Client: The target is a DUF402 domain-containing protein from Paenibacillus: MKQKIANRPHWSRIVQKRYYQRNVNDDVFEGYVSFLCLDKVREPLFVQYAEERICIAADGYTWLMLFPANRHHSITVMLDTQDQVLQWYFDIIKHMELNDEGVPVIHDLYLDLVLLPGGSYHILDEEELQEALDNGTIGTEDYEMAVQELESVRQSIENGNNPYVLHVQKYVELLRECRSI

The starting antibody Fv, numbered sequentially along each chain, is: VH: DVQLQESGPSLVKPSQTLSLTCSVTGDSSRSGLWSWIRKFPGNRLEYMGYVIFERFVNYNPSLKSRISITRDTSKNQYYLDLNSVTTEDTATYYCANELDGYWGQGTLVTVSA VL: DIVLTQSPATLSVTPGNSVSLSCRASQSVGSLLHWYQQKSHESPRLLIKYAEFRNSGIPSRFRGRGRGTRFRLSINSVETEDFGMYFCQQLKSNPFTFGGGTKLEIK

Predicted starting complex, target first:
């Protein structure tokens, strides 16, 4: 089961970064907000979703991460140099915890949903989840939880009421405040 | 910057469908809510509903049986249809991307026989 | 529907003095509350986002605070262009309701 650490300490692409973190308890969620400012990268990172190619990491980009406590998802919002959203990346997770330095760590359950600003979305890595079940890396309970959580996220997007999409600008404002200090 | 402008009839008869167009200029790739809001005589504002990303809608439950909000990206426009209007639907109608602070000028629609 | 109650309904002030406008929600909206100004024959103007963040171009004499059910908009040293209607809007749940407004007028 793969782990992801919010400040990306082992990501060699990042040459220079700043990291900010806040505990939040608001009406959107309770948990942590992290901002990973990619001040300098070795080379830009592009991803391909069907007919769309998107740069998700480059000099001056920011990864805004939302870590709801006691939920089975986390969200990474990639922002360009003008703080415009490039994508929402939903990770389906078993749980989130803090490491010894107080940094959020997620335990990934393979499934991901990527939402693009034009409204198209893509479900990723369904085959990896099925393989993990088939080879015994995860049990039936983890498999069913991951599928159920993904469907809940998908429904909130289709219903137009996903709170992380609706209120992303709240956290962009918080980022701007953090950078000005 | 984004600019919004409402267009459509200023007078509609009871029981007809009120149809308004919002024309958007500037950077229309913004992630946000494309909303319709109306102001009644007496300064009461009512949120009518929104479309997000041209496809996902959410309506005020009090209007849900009568309202439709749609978007046409090729024309950079979005639309309000309100069916079966009565004189109580007389209001100034605004289109807005209100989370980013962009509002149209508003258009007064009178529903009268 | 979440009900927003604004008080006072009318507030008379001499330019140069400071005022505070109140917005109370019928249930918690966290920080999901915006403040607008609307002058006669104009569209609403967004002043404060998410209870506390001034929108671009808004003078620093406008300040928002509050969380949960109780919110305030302060205007330090009111200027003549500040007279008009002020509305709050909650963004927690559809429909995103507005308060009834406070009229700020010259004393």

Where does it sit?

Consultant: VH CDR-H2 covers a largely nonpolar patch around target Trp88, Pro117 and Val165. VL meets the target's Asp27 loop and the helix bearing His167, Lys170 and Glu173. Every structure and outcome here is computed rather than measured.

Client: Consider VL serine 31 to tyrosine, in CDR-L1. Does it raise, lower or preserve binding?

Consultant: It lowers predicted binding sharply. Ser31 hydrogen-bonds to target Lys170, whereas the mutant has no reliable pose. The ring may be too bulky here.

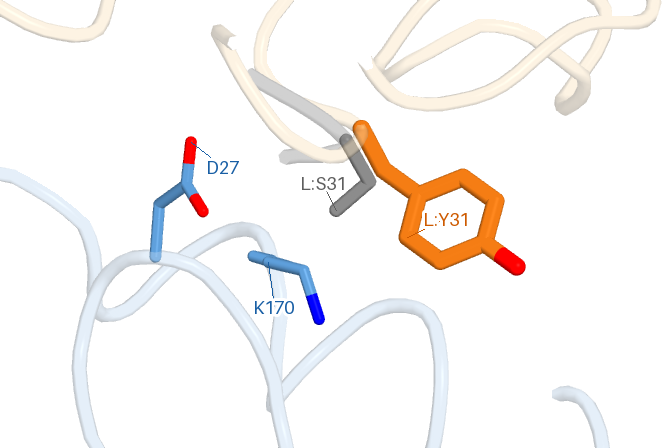
VL serine 31 to tyrosine near target Asp27 and Lys170, with the old side chain gray, the new orange and target residues blue. Dashes in these pictures mark polar contacts in a single prediction; only those that persist from model to model count as bonds in the text.

Client: How does VL valine 29 to tyrosine, in the same loop, look?

Consultant: Promising: predicted binding improves. Valine only grazes target Asp27, while the longer tyrosine rests against it. VH also gains contacts with target Tyr121 and Asn159, though a couple of others lapse. This becomes the baseline.

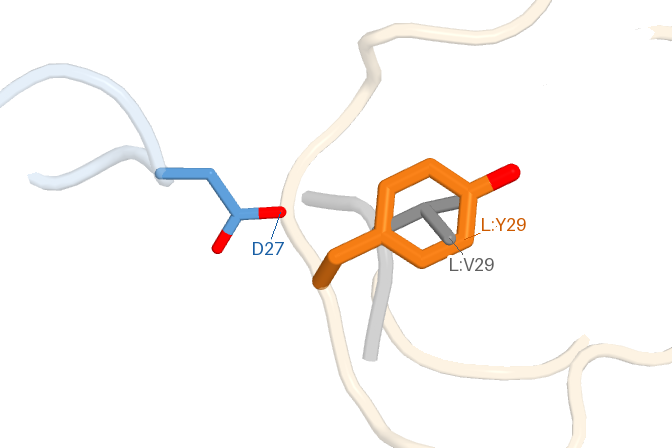
VL valine 29 to tyrosine, with target Asp27.

Client: Does VL tyrosine 50 to arginine, in CDR-L2, enhance affinity over the baseline?

Consultant: No, predicted affinity is diminished. Tyrosine lies against target Gln169 and Lys170. Arginine forms a salt bridge with target Glu173 but brings positive charge beside Lys170, which loses its hydrogen bond to VL Ser31. A neutral ring seems better suited.

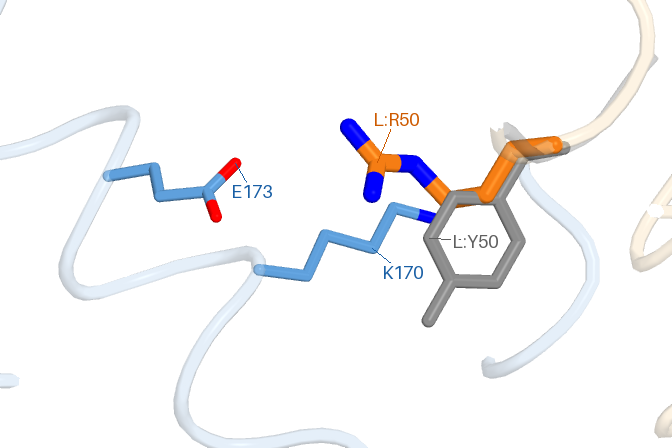
VL tyrosine 50 to arginine, with target Lys170 and Glu173, the old binder overlaid on the new pose.

Client: Consider VH glutamate 98 to aspartate with VL tyrosine 29 to valine. What happens?

Consultant: Predicted binding drops. Neither acid, in CDR-H3, holds a steady target contact, while valine gives up the packing on target Asp27. That fits the earlier benefit of Tyr29, which stays.

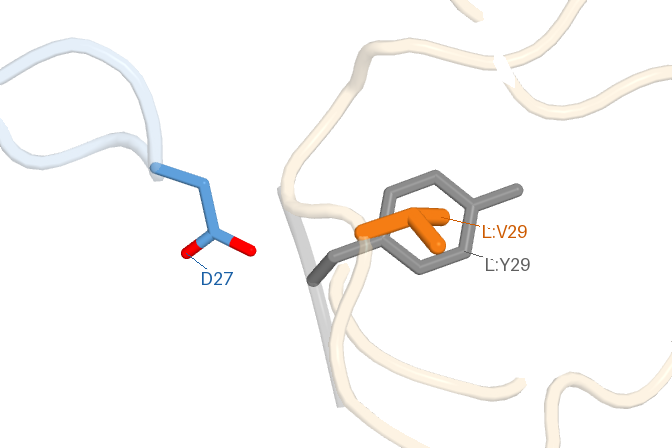
VL tyrosine 29 to valine, with target Asp27.

Client: How does VH tyrosine 50 to phenylalanine look, together with VL tyrosine 50 to arginine?

Consultant: Very poor; modelled binding deteriorates greatly. Phenylalanine keeps the packing on target Gly160 and Leu166 but lacks the hydroxyl that bonds to Gly160's backbone. Arginine again pairs with target Glu173. Since arginine alone costs less, the missing hydroxyl probably adds to the damage.

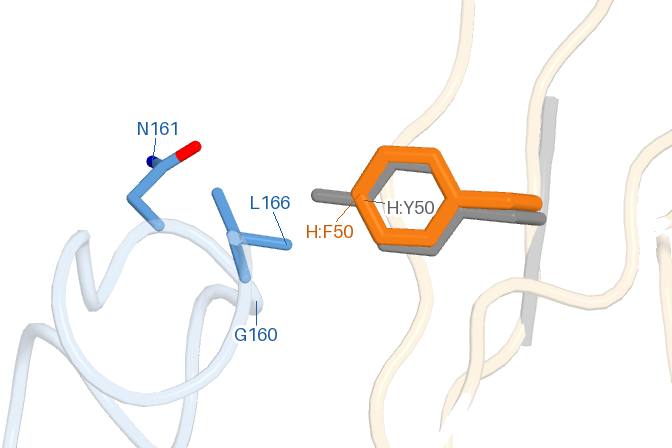
VH tyrosine 50 to phenylalanine, with target Gly160, Asn161 and Leu166.

Client: Does VH phenylalanine 53 to tyrosine with VL phenylalanine 96 to tryptophan enhance affinity?

Consultant: Yes, predicted affinity is enhanced. VH Tyr53 keeps target Trp88, Pro117 and Val165 but drops Gly119. In CDR-L3, the larger Trp96 reaches target Leu166, which phenylalanine hardly meets. Covering that leucine may explain the gain, though the mutations come together. Both enter the baseline.

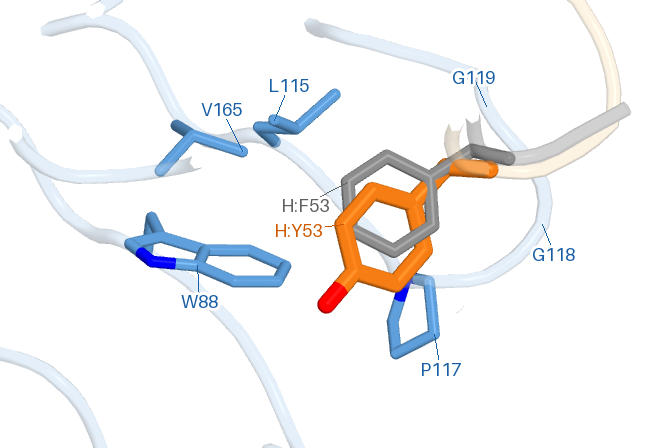
VH phenylalanine 53 to tyrosine, with target Trp88, Pro117, Gly119 and Val165.

Client: Consider VH arginine 55 to isoleucine with VH phenylalanine 56 to serine. Where does binding go?

Consultant: It is predicted to hold, in a shifted pose. Arg55's salt bridge to target Glu158 and hydrogen bond to Gly119 vanish, as does Phe56's broad packing around target Tyr121 and Ile157. Ile55 instead settles on target Trp88, Leu115 and Pro117, perhaps compensating. The baseline stands.

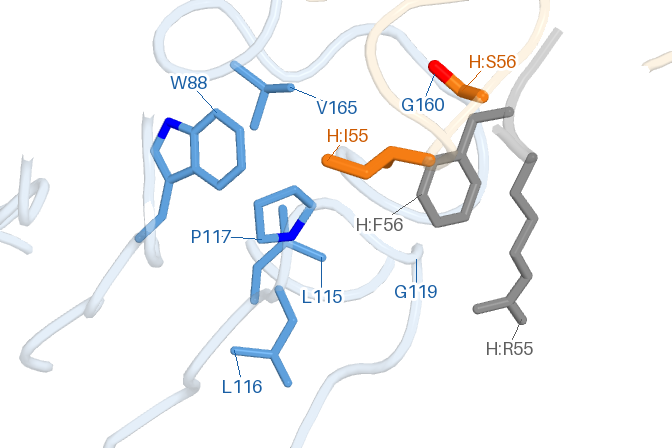
VH arginine 55 to isoleucine and phenylalanine 56 to serine, with target Trp88, Leu115, Pro117 and Gly160, the old binder overlaid on the new pose.

Client: How does VL leucine 32 to histidine with VL leucine 91 to glutamate look?

Consultant: Very poor, with far weaker predicted binding. His32 hydrogen-bonds to target Asp27, His167 and Lys170 but abandons leucine's packing on Val28. Glu91 touches target His167 without Leu91's backbone hydrogen bond. Burying polar groups may cost more than the new bonds repay, but neither mutation is isolated.

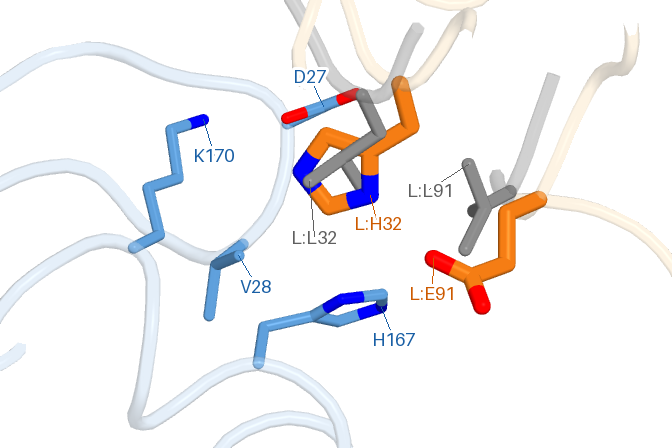
VL leucine 32 to histidine and leucine 91 to glutamate, with target Asp27, Val28, His167 and Lys170.

Client: Does VH tyrosine 53 to lysine with VL serine 31 to glutamate enhance affinity?

Consultant: No, computed affinity is comparable. Lysine touches target Trp88, Pro117 and Val165 as tyrosine does, presumably through its carbon chain. Glu31 turns the hydrogen bond with target Lys170 into a salt bridge, but sits near target Asp26 and Asp27, so attraction and repulsion may cancel. Neither is kept.

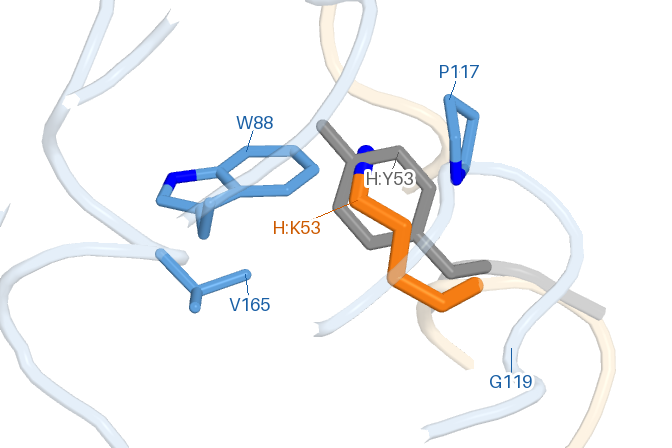
VH tyrosine 53 to lysine, with target Trp88, Pro117 and Val165.

Client: Consider VH arginine 30 to threonine, in CDR-H1, with VH tyrosine 53 to phenylalanine. Is binding raised, lowered or preserved?

Consultant: Preserved, by prediction, so the baseline remains. Threonine loses most of arginine's contact with target Gln84, and phenylalanine regains target Gly119. Tyr53's hydroxyl looks dispensable, which points toward VL Trp96 for the earlier gain.

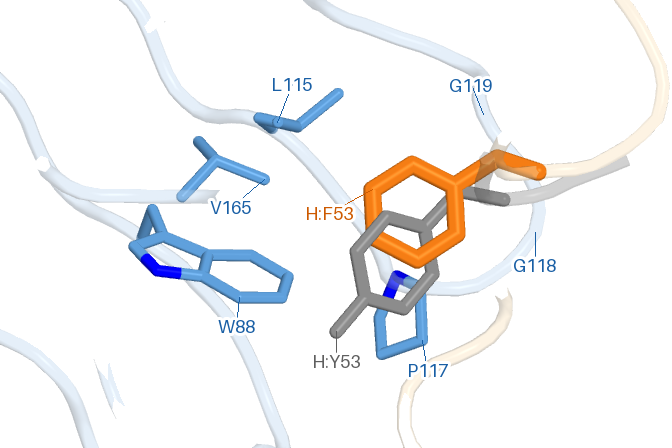
VH tyrosine 53 to phenylalanine, with target Trp88, Pro117, Gly119 and Val165.

Client: How does VH serine 29 to threonine with VH isoleucine 52 to leucine look?

Consultant: Poor; predicted binding deteriorates. Thr29 loses serine's faint touch on target Gln84. Ile52 skims target Gly160, Val165 and Leu166, while leucine packs on Gly160 alone. VH Phe56 leaves target Tyr121 and VL Leu32 leaves Val28, but the contacts don't reveal which mutation is responsible.

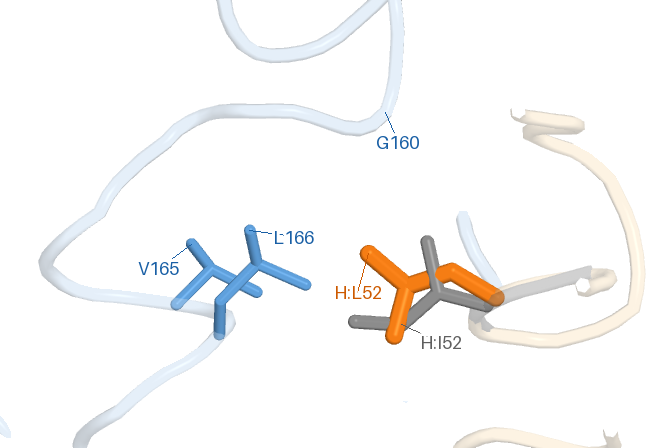
VH isoleucine 52 to leucine, with target Gly160, Val165 and Leu166.

Client: Does VH isoleucine 52 to valine with VL leucine 32 to arginine enhance affinity?

Consultant: No, expected affinity is diminished. Val52 packs only on target Gly160. Arg32 keeps leucine's partners and adds a salt bridge to target Asp27 and a hydrogen bond to His167, but VL Gly30 and Lys92 each lose a contact with Asp27. Arginine may crowd its neighbors, though valine could also contribute.

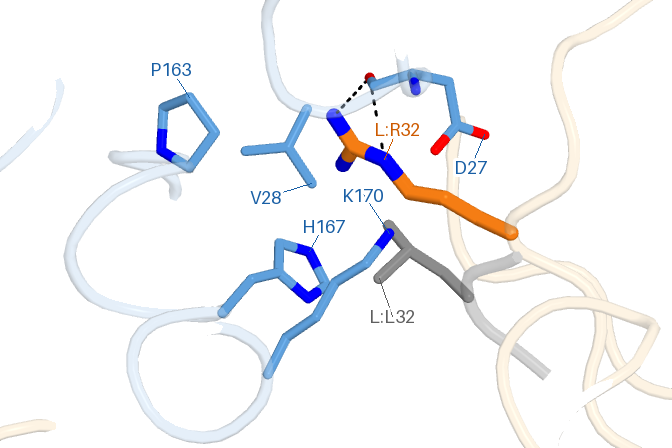
VL leucine 32 to arginine, with target Asp27, Val28 and His167.

Client: Consider VH isoleucine 52 to leucine with VH tyrosine 53 to leucine. What happens to binding?

Consultant: It is predicted to rise. Leu52 now packs on target Gly160, Val165 and Leu166, and Leu53 adds target Leu115 to tyrosine's partners. VH Arg30 also hydrogen-bonds to the backbone of target Gln82 and Asp83. Leu52 packs less fully beside Tyr53, so the leucines may fit as a pair. Both join the baseline.

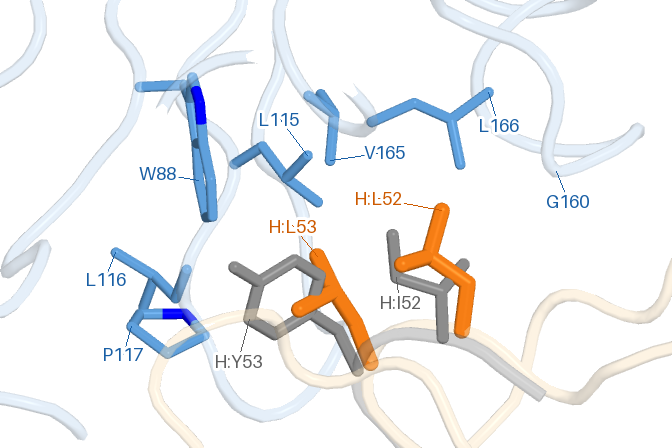
VH isoleucine 52 and tyrosine 53 to leucine, with target Trp88, Leu115, Pro117, Gly160, Val165 and Leu166.

Client: How does VH leucine 53 to phenylalanine with VL leucine 32 to serine look?

Consultant: Poor; modelled binding weakens. Phe53 trades target Leu115 for Gly119, and VH Leu52 loses Val165 and Leu166, supporting the pairing idea. Ser32 hydrogen-bonds to target Asp27 but gives up leucine's packing on it, Val28 and His167. Either loss could matter.

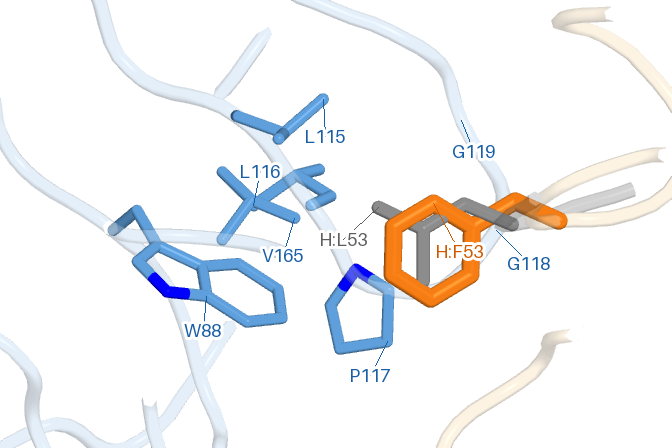
VH leucine 53 to phenylalanine, with target Trp88, Leu115, Pro117, Gly119 and Val165.

Client: Does VH arginine 30 to serine enhance affinity?

Consultant: No, predicted affinity is comparable. Serine drops the bonds to the backbone of target Gln82 and Asp83, but hydrogen-bonds to Gln84 and removes a positive charge near target Arg176. These effects may balance, and Arg30 stays.

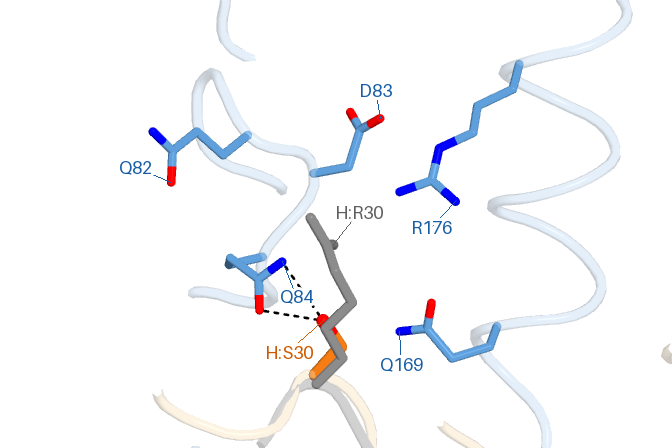
VH arginine 30 to serine, with target Gln82, Asp83, Gln84 and Arg176.

Client: Which design is best overall?

Consultant: The baseline carrying VH Leu52 and Leu53 with VL Tyr29 and Trp96. It has a confidently modelled interface and far better predicted binding than the start: VH: DVQLQESGPSLVKPSQTLSLTCSVTGDSSRSGLWSWIRKFPGNRLEYMGYVLLERFVNYNPSLKSRISITRDTSKNQYYLDLNSVTTEDTATYYCANELDGYWGQGTLVTVSA VL: DIVLTQSPATLSVTPGNSVSLSCRASQSYGSLLHWYQQKSHESPRLLIKYAEFRNSGIPSRFRGRGRGTRFRLSINSVETEDFGMYFCQQLKSNPWTFGGGTKLEIK

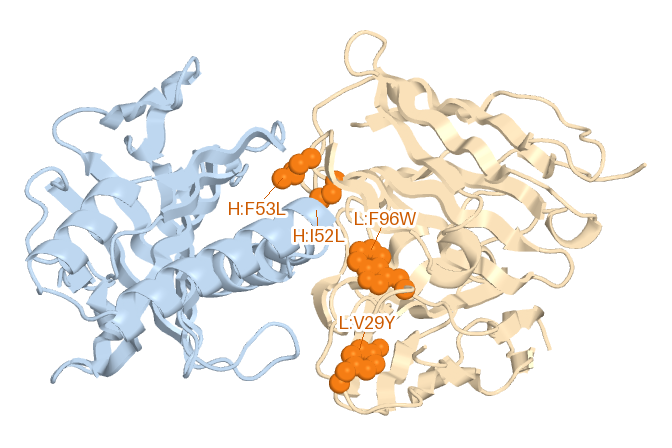
The final complex, target pale blue and binder pale orange, with side chains that differ from the start as orange spheres.

Client: What does this target want from a binder?

Consultant: The predictions favor close nonpolar packing: paired leucines at VH 52 and 53 over target Trp88, Leu115, Pro117, Val165 and Leu166, with VL Trp96 also on Leu166. They favor VH Tyr50 bonding to target Gly160, VL Tyr50 against Lys170, and VL Tyr29 and Leu32 by the Asp27 loop. VH 30 is tolerant, and VH 55 and 56 can change together if the pose shifts.

They disfavor a bulky ring at VL 31, arginine at VL 50 and losing the VH Tyr50 hydroxyl. Polar replacements for VL Leu32 or Leu91 also fare badly, though always alongside another mutation. Extra salt bridges and hydrogen bonds here do not reliably improve predicted binding.